Scientist: The target is a GCN5-related N-acetyltransferase from Anaerococcus, possibly just one domain of it, and the binder is an 84-residue minibinder.

Target sequence: MVEIKKFEELERDEIYQIAQLRNDIFIHEQAMDMRNLDAMDYIADHAFIKEGYSVVCYMRIHKIDEKNKIYQISRVVTHRDFRGKSLAKELLSEVMEYIDKELDAKEVRINAQEYVSDYYASFGFKREGEVFDDGGIEHIWMKRYYD

Starting binder sequence: EAEEYRRKLRAYLKSKASRSRSLYLYARHFYRALGDEEGAEEVSRLIEEYDSDEDKEEVEGEEGKAIKDYLQEYAFDNGAALAQ

Folding the sequences together gives this model.
Amino acid sequence: MVEIKKFEELERDEIYQIAQLRNDIFIHEQAMDMRNLDAMDYIADHAFIKEGYSVVCYMRIHKIDEKNKIYQISRVVTHRDFRGKSLAKELLSEVMEYIDKELDAKEVRINAQEYVSDYYASFGFKREGEVFDDGGIEHIWMKRYYD
Amino acid sequence: EAEEYRRKLRAYLKSKASRSRSLYLYARHFYRALGDEEGAEEVSRLIEEYDSDEDKEEVEGEEGKAIKDYLQEYAFDNGAALAQ
């Protein structure tokens, strides 16, 4: 059910479906003031769940500091019609296992929407810094250290 | 299961067994997500009372922790966007 692909491994339709979901949620539903599609998409691992012809739950993982081996999980969204089905929980669980086993990470970061930050704590993430506004919604950095 | 927790949460808040700002925030989000405006407004009053009180002691029992754990998972499962 969960798929994790590098950008070059994505099918043409998957690229469109990912962009469509992220646009529908971040831009239309939440009206965030952000650059949704950015250059990190080219170097990211894309993790998602498909249903029919749609990507319905998504996040991406990308390196942000090569020297210190720091990664970020970003763009975490669930399709409006697929909420309440444990998809985001399942996806995050699979992504954390992937990071633990396949990536040589020293640190993983999430720019978490504050209202769900405590859920990330169950995966060993800790709040760092103060709550801040990002795109009109309160956020907090969550970080997990390896070793 | 959400309807069961709507009822449990309402009873728990009325019991005054817990005094926790984080529980109130999750509870309000939960009631709003369910369309329970009365529940959300009741919790908003609890938040206002908490914020106006000089003695902001947090009190959370085992039942309160279990309810909060459910509400945290519910928020994550039902959220539109969870991280930028």

What does the site look like?

Colleague: It spans target strands around Val76 and Asn111, a loop around Gly84, and a loop and helix running from Glu114 to Tyr120. The binder meets it with its second and fourth helices and its C-terminal tail. Every structure and outcome here is computed, and none rests on a binding measurement.

Scientist: With the starting binder as the reference, take A81K. Ala81, in the tail, rests against target Phe26, and its backbone hydrogen-bonds to target Tyr115.

Colleague: That design ranks worse, and the model cannot place it reliably. A long, charged lysine probably suits this partly hydrophobic spot poorly.

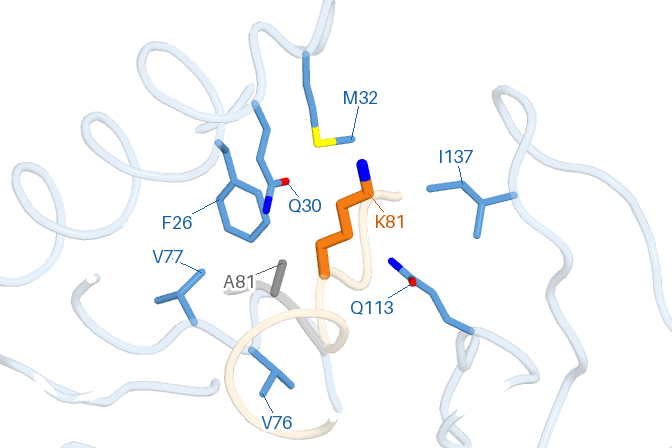
Binder substitution A81K near target Phe26, Gln30 and Val76, with the old side chain gray, the new one orange and target residues blue. The close-ups each come from a single predicted structure, whose polar contacts are dashed; some don't hold up in repeat predictions, and the text doesn't count them.

Scientist: What about A81E with Q72H? Gln72, in the binder's fourth helix, lies against target Asp118.

Colleague: It is a poorer predicted binder, with no dependable placement. Charge at binder position 81 may again be the trouble, though the histidine could contribute.

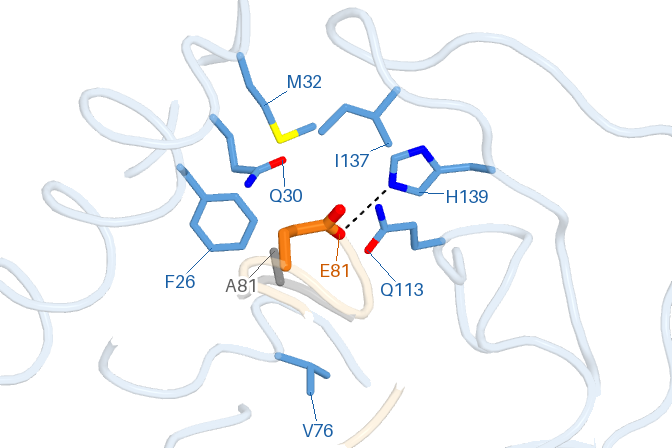
Binder substitution A81E near target Phe26, Gln30 and Gln113.

Scientist: And A11Q with G79A? Ala11, in the first helix, has no lasting target contact, while Gly79, in the tail, grazes target Thr78, Arg83 and Tyr115.

Colleague: The ranking is essentially unchanged, so the reference stays. Gln11 remains out of contact and Ala79 only brushes the target. Binder Leu82 gains target Ala88, while binder Phe76 loses target Val116 and binder Ala81 loses its hydrogen bond. These shifts may offset each other.

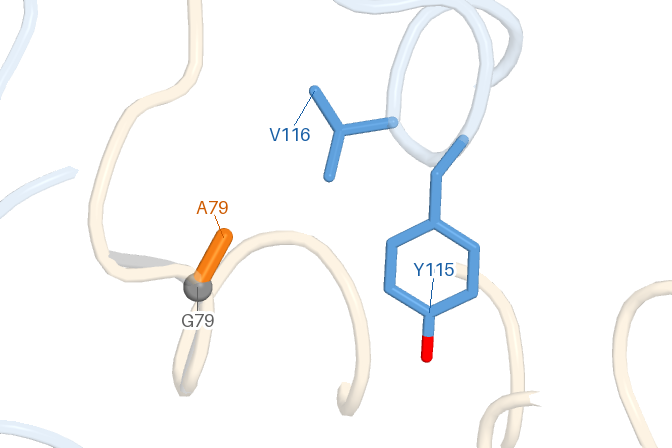
Binder substitution G79A with target Tyr115 and Val116.

Scientist: How does A81D do alone, replacing the alanine beside target Phe26?

Colleague: It is predicted to impair binding, and the complex becomes uncertain. Even a short charged side chain seems unwelcome, perhaps because it must shed water to fit there.

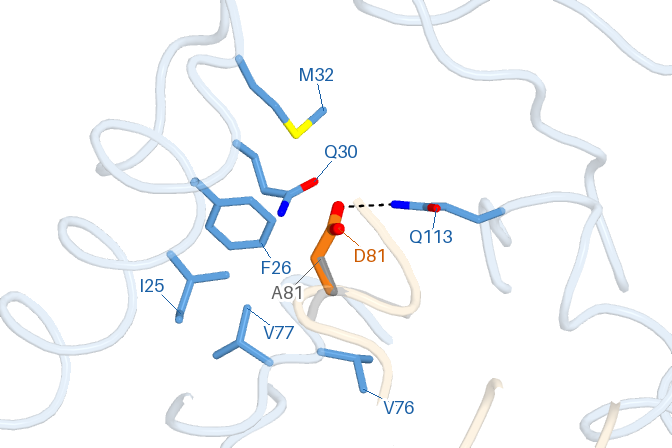
Binder substitution A81D near target Ile25, Phe26 and Gln30.

Scientist: Next door is A80G. Binder Ala80 forms a backbone-to-backbone hydrogen bond with target Thr78.

Colleague: This ranks better and becomes the reference. Gly80 keeps that bond, and binder Gln84 adds one to target Asn111. Binder Phe76 loses touch with target Lys89 and Leu92, and binder Asn78 loses its bond to target Gly84. The contacts don't clearly explain the gain, but glycine's backbone freedom may help the tail settle.

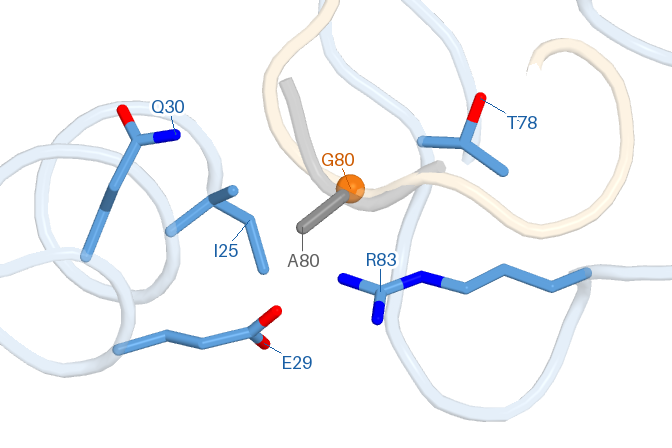
Binder substitution A80G near target Glu29, Thr78 and Arg83.

Scientist: Now E73K with F76L, both in the fourth helix. Glu73 forms a salt bridge with target Lys89 and touches target Tyr119. Phe76 nestles among target Ala88, Val116, Tyr119 and Tyr120.

Colleague: The design ranks far worse, with no trustworthy binding arrangement. The new lysine could repel target Lys89, and leucine may underfill the aromatic-lined pocket. Either could be responsible.

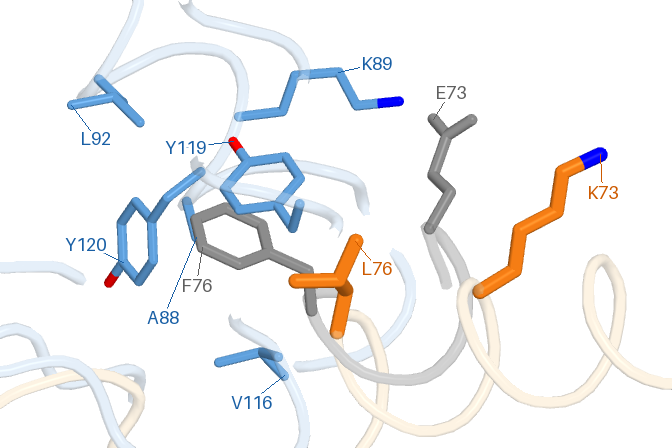
Binder substitutions F76L and E73K with target Lys89, Tyr119 and Tyr120.

Scientist: Suppose F76L comes with Q72S instead, shortening the glutamine that touches target Asp118.

Colleague: That is also a much poorer predicted binder, and its position is unresolved. The shared F76L points toward a need for the phenyl ring, although serine may give up useful contact too.

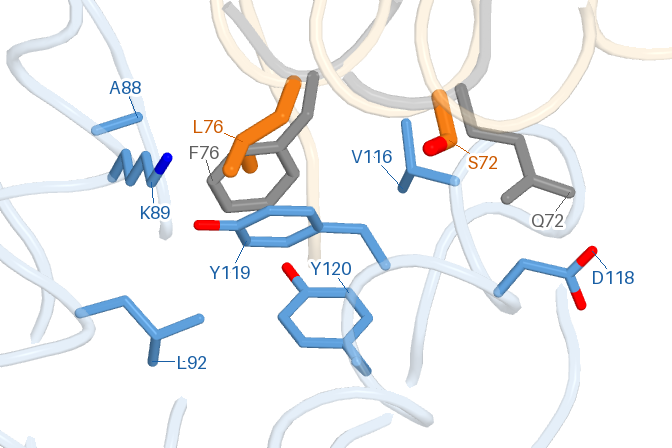
Binder substitutions F76L and Q72S with target Val116, Asp118 and Tyr119.

Scientist: In the second helix, binder His29 leans on target Tyr115. What does H29Y do?

Colleague: It ranks about level and is not kept. The new tyrosine meets the same target residue, so one ring apparently serves as well as the other.

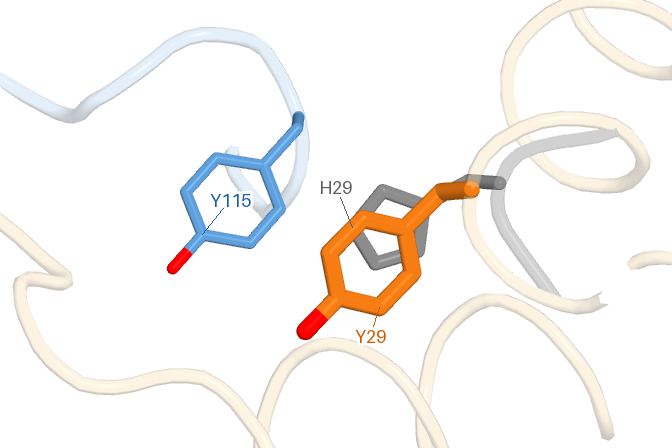
Binder substitution H29Y beside target Tyr115.

Scientist: Then D77T with Q84L? Asp77, near the end of the fourth helix, hydrogen-bonds to the backbone of target Gly84, Lys85 and Ser86. Gln84, the binder's last residue, touches target Met32 and hydrogen-bonds to target Arg75 and Asn111.

Colleague: The pair is predicted to impair binding severely, and no convincing complex emerges. A carboxylate suits a loop offering backbone NH groups, and threonine probably cannot replace it. Leucine also lacks side-chain hydrogen bonding, so the cause may be shared.

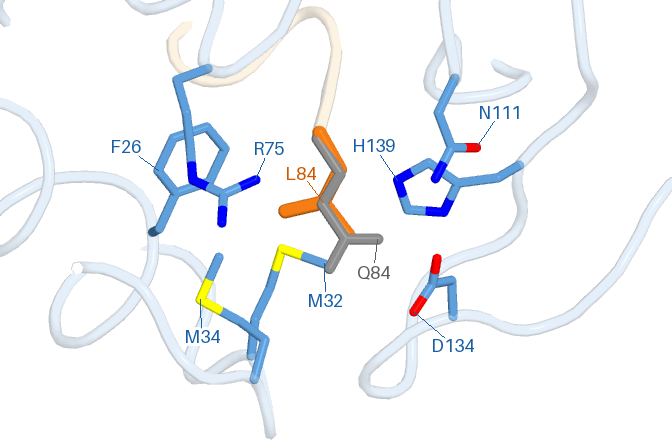
Binder substitution Q84L near target Met32, Arg75 and Asn111.

Scientist: What of F76Y with D77Q, changing both the ring in the pocket and the aspartate at that target loop?

Colleague: It ranks far worse, and the model finds no clear way to dock it. Tyrosine's hydroxyl may crowd the pocket, while glutamine is longer than aspartate and uncharged.

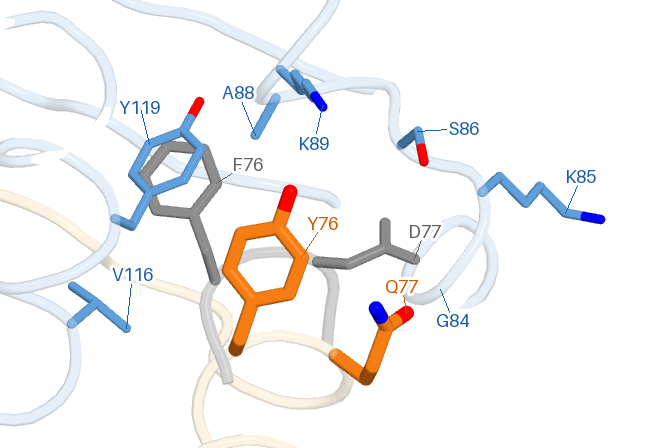
Binder substitutions D77Q and F76Y with target Gly84, Ser86 and Tyr119.

Scientist: Consider N78P with G80N. Binder Asn78 skims target Arg83 and Gly84, and Gly80 has its backbone bond to target Thr78.

Colleague: This is a far poorer predicted binder, without a reliable placement. Proline restricts the backbone where the helix ends, and asparagine adds bulk just beyond. Either might disturb the tail's path.

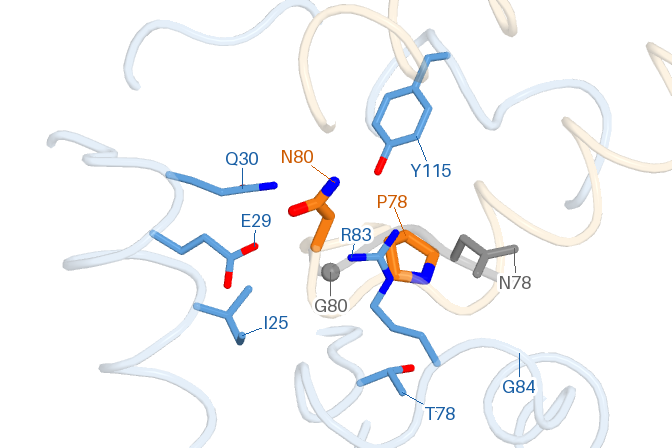
Binder substitutions G80N and N78P near target Thr78, Arg83 and Gly84.

Scientist: And F76Y with D77Y, at the pocket and the target's Gly84 loop again?

Colleague: It ranks far below the reference, again with an uncertain complex. A bulky ring is unlikely to mimic aspartate's backbone bonds. Still, neither binder position changes alone in any of these designs, so their separate importance is an inference.

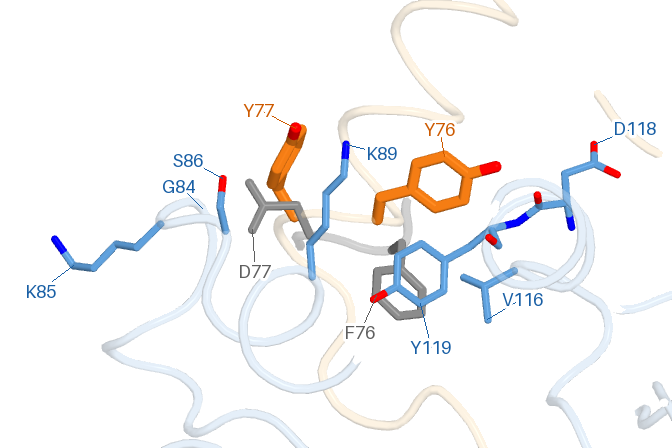
Binder substitutions F76Y and D77Y with target Gly84, Lys85 and Tyr119.

Scientist: How about H29Q with Q84T? The histidine touches target Tyr115, and the glutamine contacts target Met32, Arg75 and Asn111.

Colleague: Together they are predicted to improve binding, and both enter the reference. Binder Gln29 still touches target Tyr115 and now hydrogen-bonds to its backbone, while the backbone of binder Gly80 also bonds to that tyrosine. Binder Thr84 keeps the backbone bonds, lies against target Met32, Met34 and His139, and trades the side-chain bond to target Asn111 for bonds to Gln113 and His139. Threonine's methyl and hydroxyl plausibly suit this mixed surface, but the credit cannot be divided.

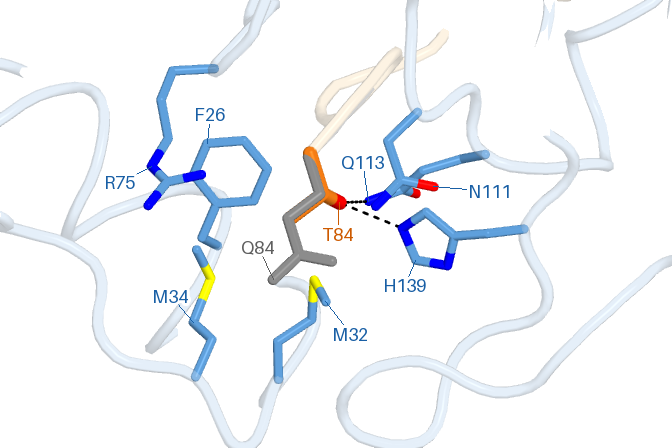
Binder substitution Q84T with target Met32, Met34, Gln113 and His139.

Scientist: Back in the second helix, what about L25A with Y26V? Leu25 makes no consistent target contact, while Tyr26 touches and hydrogen-bonds to target Asp118.

Colleague: That is a better predicted binder and the new reference. Both new residues meet target Tyr115, and Ala25 also touches target Glu114. Binder Arg21 gains a salt bridge to Glu114, and binder Ser22 and Lys68 engage target Asp118 through a hydrogen bond and a salt bridge. Binder Gln29 and Gly80 lose their bonds to Tyr115, and binder Glu73 leaves target Tyr119. Smaller side chains may let the helix sit closer.

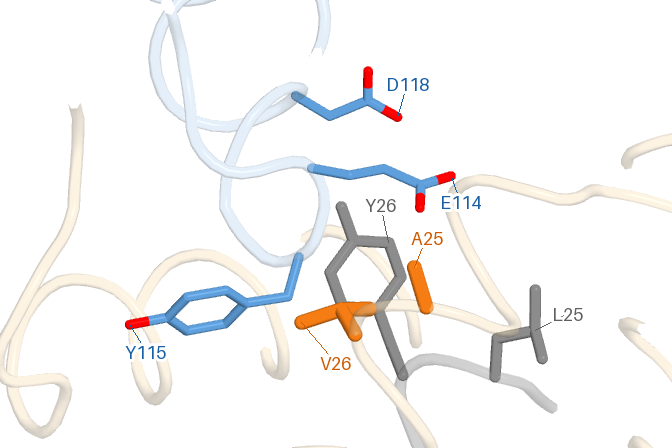
Binder substitutions Y26V and L25A with target Glu114, Tyr115 and Asp118.

Scientist: Then A25Y with R28K? Binder Ala25 sits against target Glu114 and Tyr115, and Arg28, on the same helix, just reaches target Glu138.

Colleague: The design ranks much worse. Tyr25 touches the same residues as the alanine, and Lys28 has no stable contact. Binder Arg21 loses its bridge to target Glu114, binder Ser22 its bond to target Asp118, and binder Val26 its contact with target Tyr115. The large ring probably pushes the helix away, though the lysine's part is not isolated.

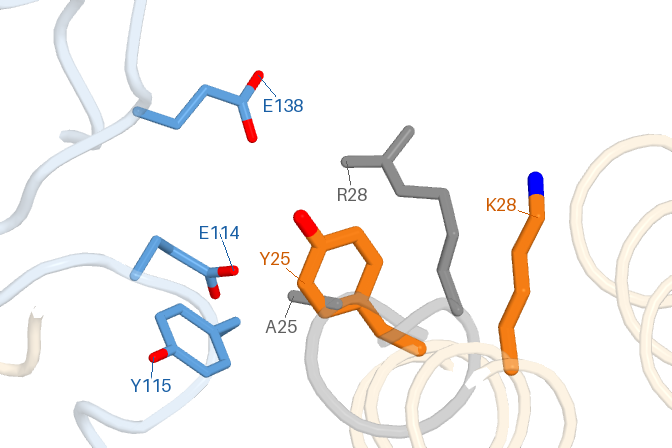
Binder substitutions A25Y and R28K with target Glu114, Tyr115 and Glu138.

Scientist: What happens with R21E and T84I? Binder Arg21 forms salt bridges with target Glu114 and Glu138 and touches Val131. Binder Thr84 hydrogen-bonds to target Gln113 and His139.

Colleague: They are predicted to impair binding greatly. Glu21 falls out of contact, likely repelled by the target glutamates, and binder Ser22, Ala25 and Val26 lose contacts too. Binder Ile84 keeps the backbone bonds and touches more of the target, including Phe26, but lacks the hydroxyl's bonds. Broader contact does not rescue the pair.

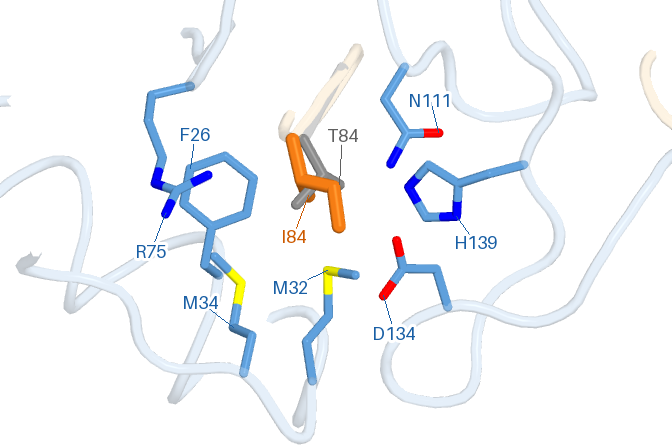
Binder substitution T84I with target Phe26, Met32 and His139.

Scientist: And Q29E with A81T? Binder Gln29 touches target Tyr115, and Ala81 still rests on target Phe26, with its backbone bonded to Tyr115.

Colleague: Predicted binding hardly moves, so the reference stands. Binder Glu29 keeps the tyrosine contact. Binder Thr81 keeps alanine's contacts, reaches target Ile25 and Gln30, and hydrogen-bonds to target Gln113. A small, neutral residue seems tolerated where charged ones are not, although the two substitutions could be masking each other.

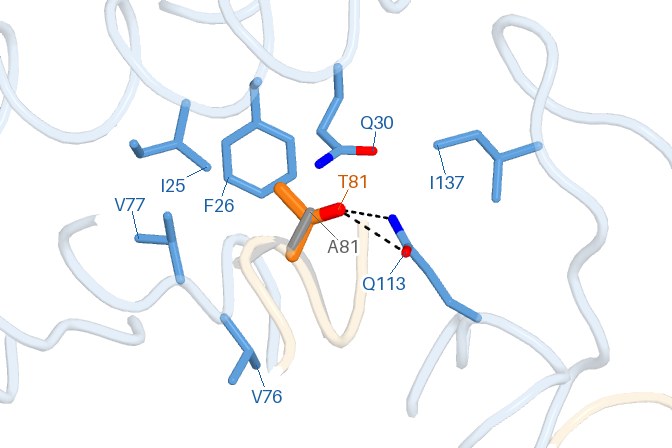
Binder substitution A81T with target Ile25, Phe26, Gln30 and Gln113.

Scientist: What about G80A with A83S? In the tail, Gly80 pairs its backbone with target Thr78, while Ala83 does so with target Val76 and also presses against it.

Colleague: It ranks worse, although those contacts survive. Binder Ala80 adds contact with target Glu29, and binder Ser83 bonds to the backbone of target Asn111. The new contacts don't explain the drop, but it agrees with the earlier preference for glycine at binder position 80. Serine's own effect is unknown.

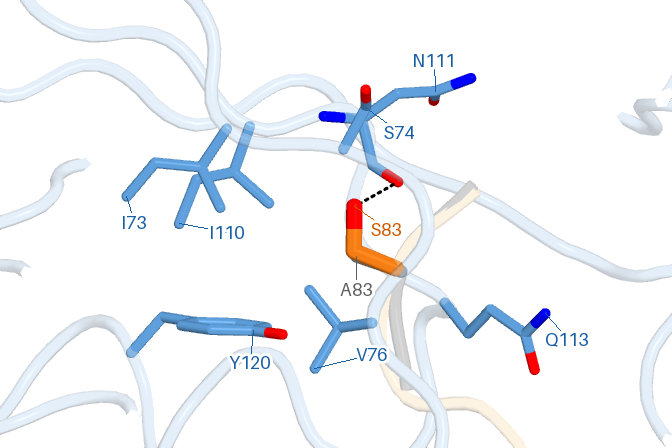
Binder substitution A83S with target Val76, Ile110 and Asn111.

Scientist: Which design comes out best overall?

Colleague: The one carrying L25A, Y26V, H29Q, A80G and Q84T. It ranks far better than the start, and its interface is predicted with confidence.

Final binder sequence: EAEEYRRKLRAYLKSKASRSRSLYAVARQFYRALGDEEGAEEVSRLIEEYDSDEDKEEVEGEEGKAIKDYLQEYAFDNGGALAT

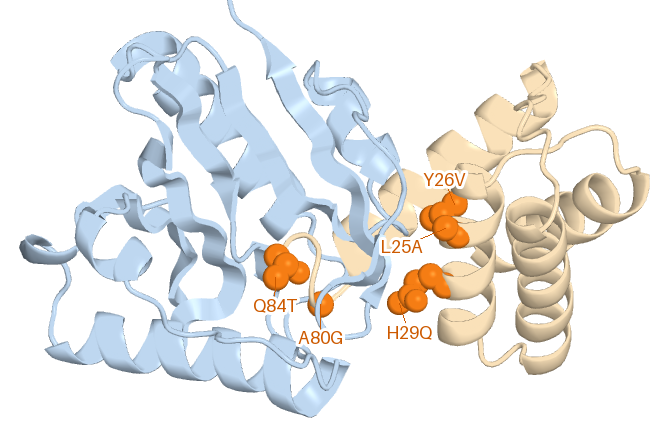
The final complex, with the target pale blue, the binder pale orange and side chains that differ from the start as orange spheres.

Scientist: So what does this target want from a binder?

Colleague: The predictions favor a tail whose backbone pairs with target Arg75, Val76, Thr78, Asn111 and Gln113. Along it, they favor glycine at binder position 80, a small neutral residue at 81, nonpolar Leu82 and Ala83 against target Val76, and threonine at 84.

In the fourth helix, they favor keeping Phe76 in the pocket by target Tyr119 and Tyr120, Asp77 at the target's Gly84 loop, and Glu73 opposite target Lys89. In the second, they favor small nonpolar residues at 25 and 26 against target Tyr115, and positive Arg21 facing target Glu114 and Glu138. Binder Ser22, Lys68 and Gln72 surround target Asp118, while binder position 29 appears permissive.

The things to avoid are charge at binder position 81 and, on evidence from paired substitutions, bulk at 25, charge reversal at 21 or 73, proline at 78, and replacing Phe76 or Asp77.